Interviewer: How does a nanobody grip a surface where greasy and charged side chains lie close together? That is the problem posed by this acylphosphatase from Robinsoniella, whose sequence here may be just one domain.

The target: MKVRKRLIILGTGSEKRLKPRLFFMAGKMGLSGWIINMSTGVLEAEFQGDERRIQKYIDRITAEYNLNMDNIRCELVEMDEADDGSLRIG

The starting nanobody: EVQLVESGGGLVQAGGSLGLSCSASGLTLSTYANGWYRQAPGKQREFVARINERGDTLYADTVKGRFTISRDNAKNTVYLQMNSLKPEDTAVYYCSSFKGPRTVYWGQGTLVTVSS

The predicted pose of the binder on its target:
Amino acid sequence: MKVRKRLIILGTGSEKRLKPRLFFMAGKMGLSGWIINMSTGVLEAEFQGDERRIQKYIDRITAEYNLNMDNIRCELVEMDEADDGSLRIG
Amino acid sequence: EVQLVESGGGLVQAGGSLGLSCSASGLTLSTYANGWYRQAPGKQREFVARINERGDTLYADTVKGRFTISRDNAKNTVYLQMNSLKPEDTAVYYCSSFKGPRTVYWGQGTLVTVSS
């Protein structure tokens, strides 16, 4: 089932390479969407793709970067019909 | 032209309350994710609260239970009610609205000073 989810990742602190790593992993897992910084230690993202693949991505980044449910919030959002399969970093 | 205008900032004693508003023109807030961020002198901007398109809310742990974000779609305005204020809440508060990586808007900010 194809869905679109928005993530907010909090408390990422001084990890300077987190955003590029999240971007690279999402690309490897075939997700489209985007990742941006809204403020220091806060990443906002939207990913579109297979629901199970998005969940696997979330589980993987949580484990690799020692995040927890207080650091990651996920919400279902409307599909982006204009999504062209690309992944962007900002 | 899109504009977000914050208002309601000022000086308040610790333990007091203050309500902030963010009025939007040139966009419909309910079709965006809306949020409040703050920046204290000499510090980096940090997340405070977010309300999504469906009205679901999210708060930073440091403000949870004290601050409430809400949106009035008819007035195209997002609010931040701040209760039980502490001196560490002193900052310039910014509202923001975004829909995607190239559609991010910021207001100019409103100063909140909490005296002990």
């Amino acid at each position: 089932m194809k869905v679109r989810k928005r993530l907010i990742i909090l408390g990422t602190g001084s990890e300077k390479r987190l955003k590029p790593r999240l971007f690279f992993m999402a690309g490897k897992m075939g997700l489209s969407g985007w990742i941006i910084n809204m403020s220091t230690g806060v990443l906002e993202a939207e990913f579109q793709g297979d629901e199970r693949r998005i969940q696997k991505y979330i589980d993987r980044i949580t484990a690799e970067y020692n995040l927890n449910m207080d650091n990651i919030r996920c919400e279902l959002v409307e599909m982006d019909e204009a999504d062209d399969g690309s992944l962007r970093i900002g | 032209e899109v504009q977000l205008v914050e208002s309601g900032g000022g000086l308040v004693q610790a333990g007091g309350s203050l309500g902030l508003s963010c009025s939007a023109s040139g966009l419909t807030l309910s079709t965006y994710a809306n949020g409040w961020y703050r920046q204290a002198p000499g510090k980096q901007r940090e997340f405070v609260a977010r309300i999504n398109e469906r009205g679901d809310t999210l708060y930073a742990d440091t403000v949870k239970g004290r601050f409430t974000i809400s949106r009035d779609n008819a007035k195209n305005t997002v609010y931040l009610q701040m209760n039980s204020l502490k001196p560490e809440d002193t900052a310039v508060y910014y509202c923001s609205s975004f829909k995607g990586p190239r559609t991010v808007y910021w207001g100019q900010g409103t100063l909140v000073t909490v005296s002990s």

Designer: It has to cover the nonpolar groups while leaving the charges with partners or water. The site is mostly strands, carrying target Ile8, Trp34 and Ile36 alongside Arg6, Glu44, Arg73 and Glu75, with Met38 in a loop. Every structure and every verdict on binding here is computed, not measured. Numbering runs sequentially along each chain, without an antibody scheme. Each mutation is in the binder, and each mutant is compared with the template, the best design so far.

Interviewer: What does Gly100→Ile do in CDR3?

Designer: It ranks far lower. The glycine only grazes target Trp34, and with isoleucine there is no reliable docking arrangement. Glycine permits backbone angles that a branched residue resists, so the loop may need its flexibility or its small size.

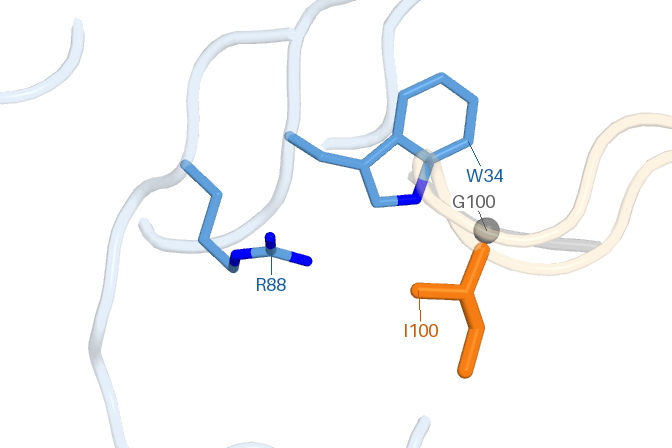
Gly100→Ile near target Trp34 and Arg88, with the old side chain gray, the new one orange and target residues blue. Dashes in these pictures mark polar contacts in a single prediction; a bond that most other predictions lack is treated as absent in the text.

Interviewer: And Thr57→Gln in CDR2?

Designer: The mutant ranks about level with the template. Neither side chain keeps a contact with the target, which probably explains the tolerance. The backbone of binder Phe47 gains a hydrogen bond to target Ser39, to no evident benefit.

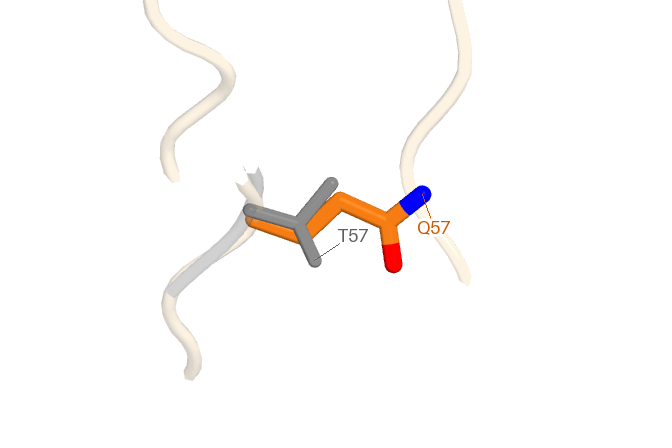
Thr57→Gln, with no target residue near enough to draw.

Interviewer: What about Leu58→Val/Pro101→Arg?

Designer: That pair scores far below the template. Originally, Leu58 in CDR2 rests against target Arg73, and Pro101 in CDR3 against target Trp34 and Ile36. The mutant cannot be placed with confidence. Valine shortens one nonpolar contact and arginine brings charge to the other, so either could be responsible.

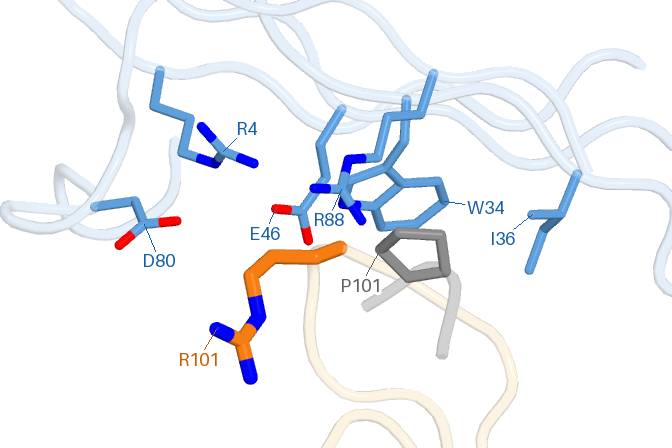
Pro101→Arg overlaid on the template's pose, near target Trp34, Ile36 and Arg88.

Interviewer: How does Val104→Thr fare in CDR3?

Designer: Predicted binding is essentially unchanged. Valine packs against target Met38, while threonine, similar in shape but more polar, only brushes it. That particular contact seems to contribute little.

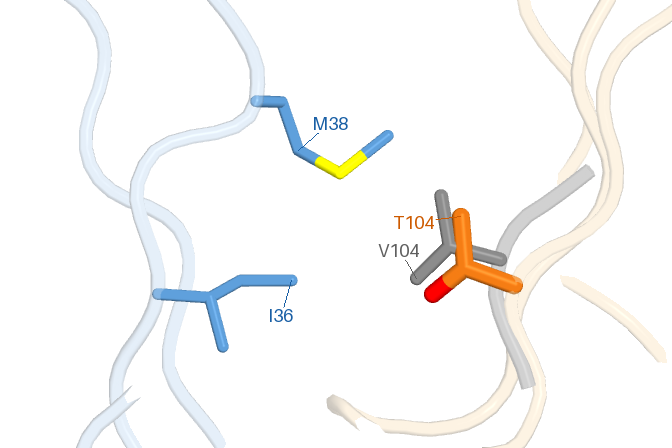
Val104→Thr beside target Ile36 and Met38.

Interviewer: Take Ser96→Thr/Pro101→Leu, both in CDR3.

Designer: It ranks lower, and its pose is uncertain. Ser96 in the template lies just within reach of target Met38. Leucine keeps position 101 nonpolar, but lacks the ring that restrains the backbone and may seat the loop on target Trp34 and Ile36. Threonine's extra methyl could also be to blame.

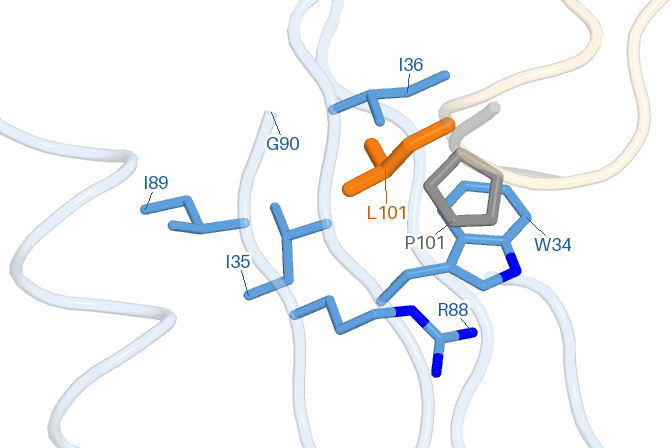
Pro101→Leu near target Trp34, Ile36 and Arg88.

Interviewer: What happens with Arg50→Ile/Gly100→Lys?

Designer: They are predicted to impair binding severely, and no dependable pose emerges. Arg50 in CDR2 lies on target Ile8 and forms salt bridges with target Glu44 and Glu75, despite the like charge of target Arg6 nearby. Isoleucine cannot make those bridges. But the glycine is gone too, so the loss cannot be assigned to Arg50 alone.

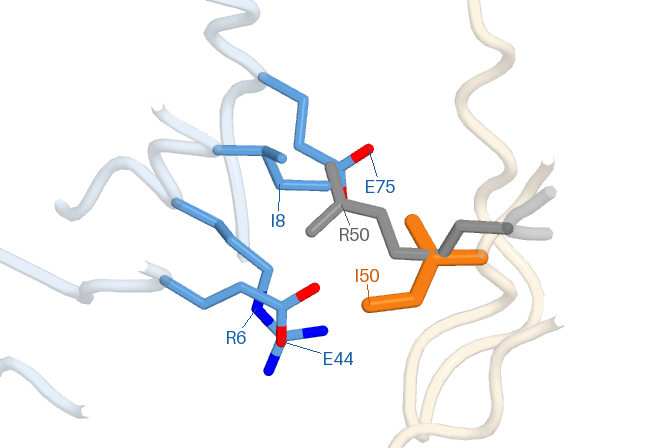
Arg50→Ile among target Arg6, Ile8, Glu44 and Glu75.

Interviewer: And Glu53→Arg/Gly100→Lys?

Designer: This mutant ranks far below the template, without a convincing placement. Glu53 in CDR2 normally pairs with target Arg6, though it also sits near target Glu75. Reversing its charge could turn that salt bridge into repulsion, but replacing Gly100 may be damaging enough by itself.

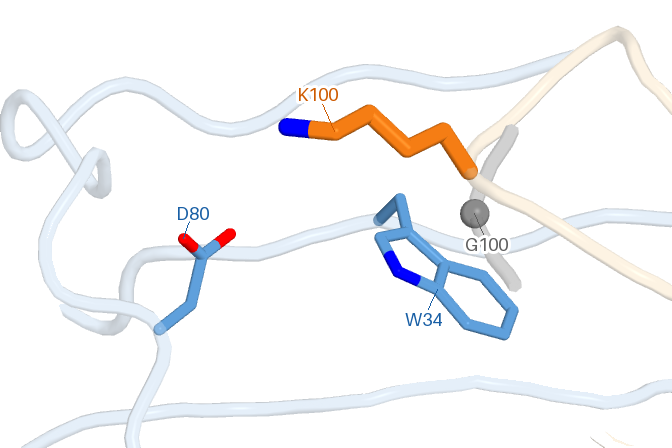
Gly100→Lys near target Trp34 and Asp80.

Interviewer: Where does Ser96→Arg/Pro101→Leu land?

Designer: Far lower, with the pose unresolved. It gives up the proline that covers target Trp34 and Ile36, and puts a long, charged side chain where serine skims target Met38. The same leucine costs less when paired with Thr96, which suggests that position 96 accepts arginine poorly.

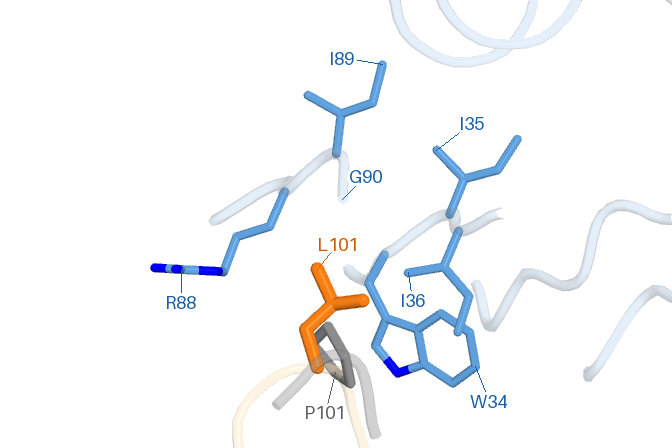
Pro101→Leu with target Trp34, Ile36 and Arg88 around it.

Interviewer: What comes of Arg54→Tyr/Arg102→Tyr?

Designer: The score hardly moves. In CDR2, Arg54 hydrogen-bonds to the backbone of target Leu76; tyrosine instead packs against target Val77 and Glu78 and bonds to the latter's backbone. In CDR3, Tyr102 replaces a like-charge encounter with target Arg88 by packing and a hydrogen bond. Binder Phe47, however, loses touch with target Val42. The new contacts look attractive but bring no net gain.

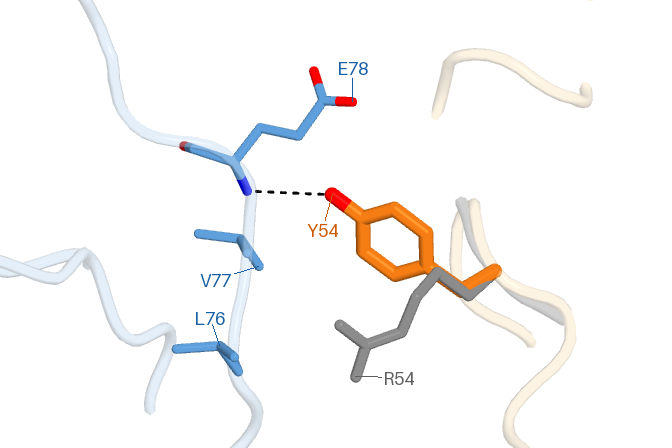
Arg54→Tyr alongside target Leu76, Val77 and Glu78.

Interviewer: What about Leu58→Lys alone?

Designer: It is predicted to impair binding greatly. Leucine lies against target Arg73, whose long aliphatic stem can support nonpolar packing. Lysine would bring a positive charge up to that arginine, and the complex no longer has a trustworthy pose. Repulsion and the loss of leucine's shape are both plausible causes.

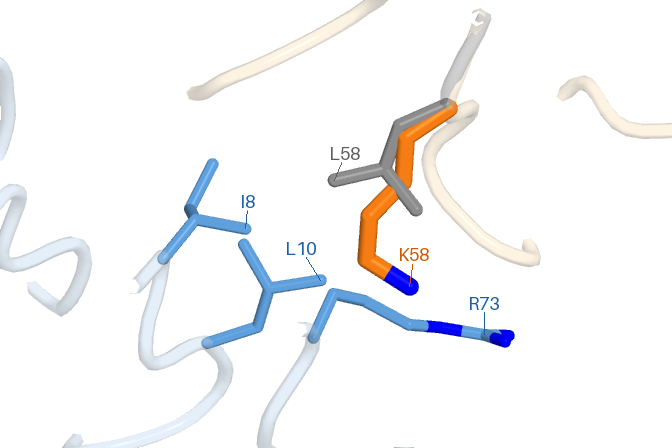
Leu58→Lys overlaid on the template's pose, near target Ile8, Leu10 and Arg73.

Interviewer: How about Arg50→Glu/Glu53→Leu?

Designer: It scores far below the template, with no credible docking. Glu50 would face target Glu44 and Glu75, the acids that arginine pairs with, and Leu53 cannot form a salt bridge to target Arg6. Charge matching across CDR2 probably matters, though the two contributions are not separated.

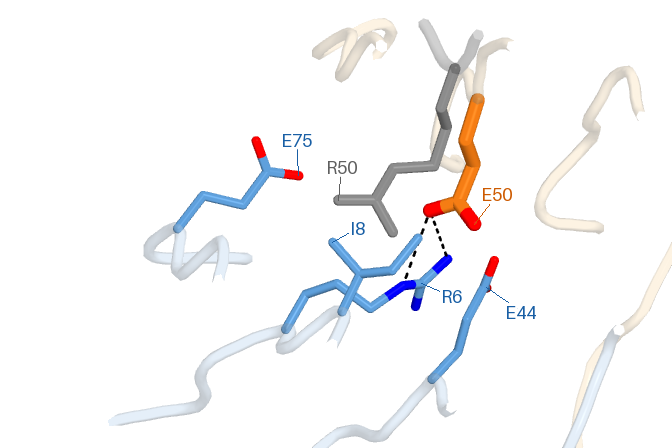
Arg50→Glu near target Arg6, Ile8, Glu44 and Glu75.

Interviewer: And Asn52→Met/Arg102→Tyr?

Designer: The ranking stays much the same. In CDR2, methionine trades asparagine's hydrogen bond to target Glu75 for broader packing on target Ile8, Arg73 and Glu75, while Tyr102 leans on target Arg88. Binder Asp56 gains a salt bridge to target Arg73, and the backbones of binder Glu53 and Thr57 gain hydrogen bonds, but binder Arg54 loses its bond to target Leu76. These exchanges seem to balance out.

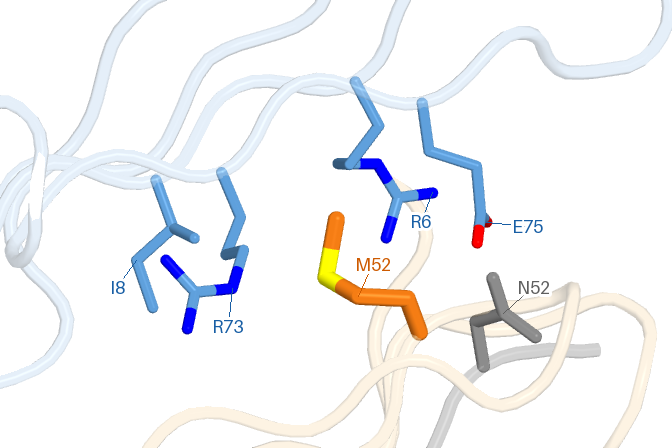
Asn52→Met among target Arg6, Ile8, Arg73 and Glu75.

Interviewer: What does Ser96→Gly/Phe98→Tyr do in CDR3?

Designer: It ranks higher and becomes the template. Phe98 packs against target Trp34, Met38 and Glu44. Tyrosine keeps those contacts, reaches target Ile36 and hydrogen-bonds to Glu44, while binder Arg50 loses its salt bridge to that acid. A ring tipped with a hydroxyl plausibly suits this mixed patch. Glycine, like serine, scarcely meets target Met38. This pair alone cannot tell us which mutation helps.

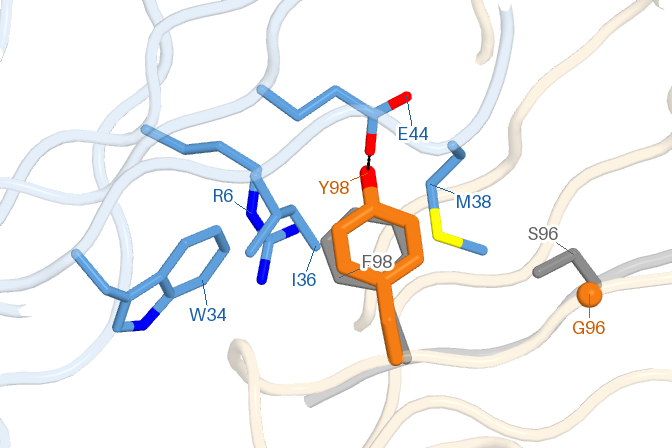
Phe98→Tyr and Ser96→Gly, with target Trp34, Ile36, Met38 and Glu44.

Interviewer: What if Gly96→Ser restores the serine?

Designer: It scores on a par with the template, which points to Tyr98 as the source of the gain. Either residue at 96 makes only glancing contact with target Met38. Among other small shifts, binder Arg50 recovers its bridge to target Glu44 and Tyr98 slips off target Trp34. The template keeps Gly96.

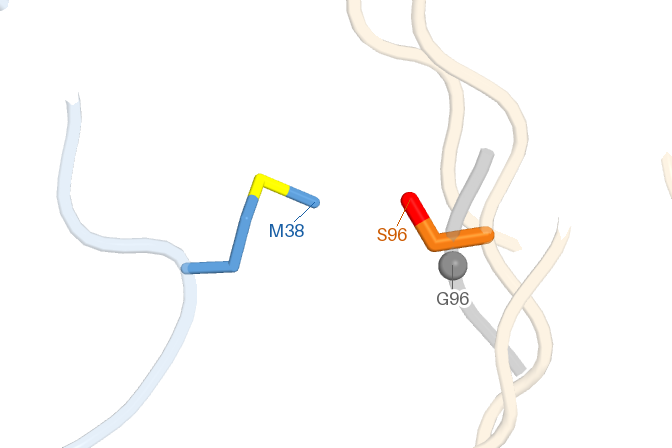
Gly96→Ser next to target Met38.

Interviewer: How does Glu53→Trp/Leu58→Ile compare?

Designer: It ranks much lower and lacks a reliable pose. Tryptophan removes the salt bridge to target Arg6 and adds bulk. Isoleucine branches closer to the backbone than leucine, which in this template fits against target Ile8 and Arg73. Either mutation could disrupt the fit.

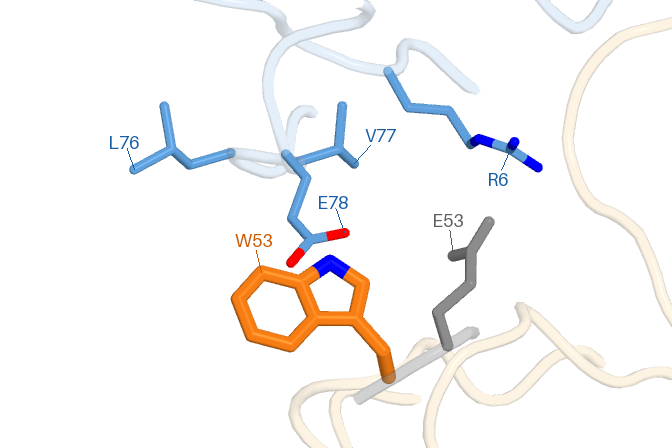
Glu53→Trp near target Arg6, Leu76, Val77 and Glu78.

Interviewer: What about Thr103→Asn in CDR3?

Designer: That is predicted to improve binding, and it joins the template. Neither residue has a lasting contact with the target, though binder Pro101 now also packs against target Arg88. A shift in loop shape is possible, but the contacts do not really explain the gain.

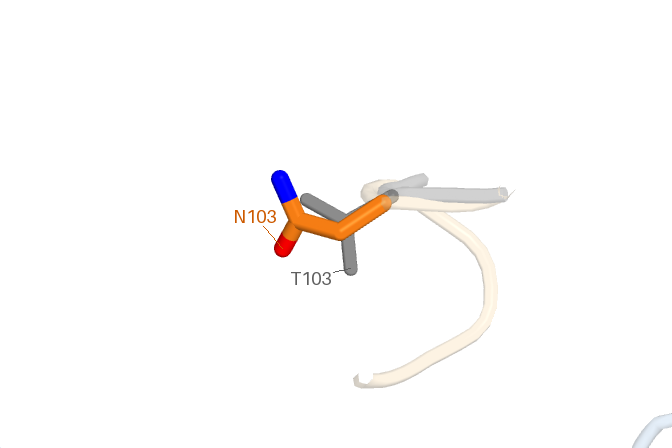
Thr103→Asn, with no target residue within drawing range.

Interviewer: And Tyr98→Leu/Asn103→Thr?

Designer: The mutant scores far below the template. Leu98 still touches target Trp34 and Met38 but loses Ile36 and Glu44. Binder Pro101 comes away from target Ile36 and Arg88, and the backbone of binder Lys99 loses a hydrogen bond to target Trp34. Thr103 makes no steady contact and undoes a favorable mutation, but the size of the drop suggests that leucine also costs something.

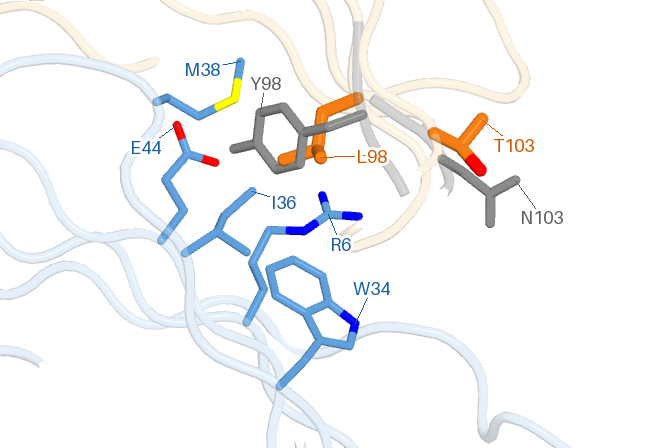
Tyr98→Leu and Asn103→Thr, with target Trp34, Ile36, Met38 and Glu44.

Interviewer: What is the result of Ala33→Val/Tyr98→Asn?

Designer: It ranks higher and takes over as the template. In CDR1, valine packs against target Arg6, which alanine barely reaches. Asn98 gives up target Trp34 but keeps Ile36 and Met38 and hydrogen-bonds to Glu44. A few contacts elsewhere lapse, including binder Lys99's bond to target Trp34. Neither mutation is tested alone, so the credit stays shared, but position 98 evidently need not be aromatic.

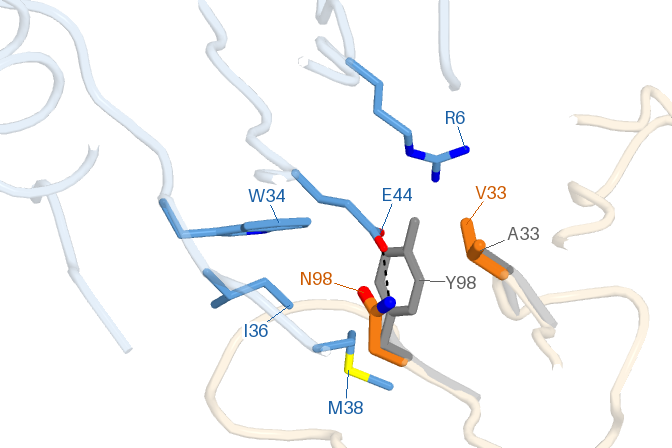
Tyr98→Asn and Ala33→Val, with target Arg6, Trp34, Ile36, Met38 and Glu44.

Interviewer: Which design comes out best overall?

Designer: That one, carrying Ala33→Val/Ser96→Gly/Phe98→Asn/Thr103→Asn relative to the start. It ranks far higher than the starting nanobody, and its predicted interface is confident.

Its sequence: EVQLVESGGGLVQAGGSLGLSCSASGLTLSTYVNGWYRQAPGKQREFVARINERGDTLYADTVKGRFTISRDNAKNTVYLQMNSLKPEDTAVYYCGSNKGPRNVYWGQGTLVTVSS

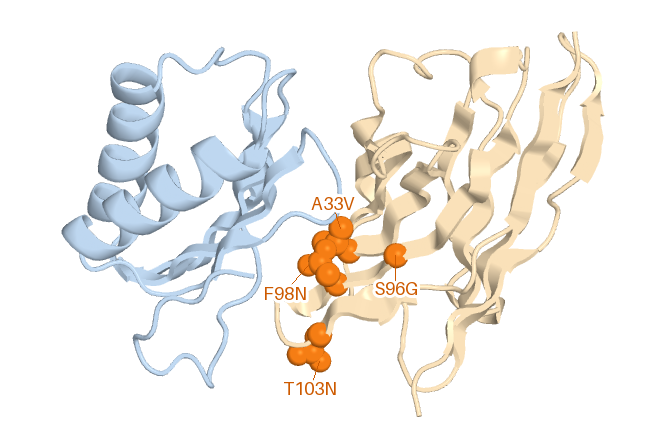
The whole final complex, with the target pale blue, the binder pale orange and side chains that differ from the start as orange spheres.

Interviewer: So what does this target want from a binder?

Designer: The predictions favor nonpolar cover with well-placed polar partners. Binder framework residues Tyr37, Gln44, Arg45, Phe47 and Trp106 hold the target's Met38 to Thr40 loop, though none is mutated here. In CDR2, the favored pattern is a positive Arg50 facing target Glu75, a negative Glu53 facing target Arg6, and Leu58 against target Ile8, Leu10 and Arg73. Val33 adds packing on target Arg6.

In CDR3, they favor a small residue at 96, glycine at 100, proline at 101 over target Trp34 and Ile36, and asparagine at 103. Position 98 does best with a side chain that can both pack near target Ile36 and Met38 and offer a hydrogen bond to target Glu44, as tyrosine and asparagine can. Binder positions 52, 54, 57, 102 and 104 accept the replacements tried.

The clearest things to avoid are bulk at 100 and positive charge at 58. Replacing Arg50, Glu53 or Pro101 also looks risky, although that evidence comes only from paired mutations. Extra contacts do not by themselves guarantee better predicted binding.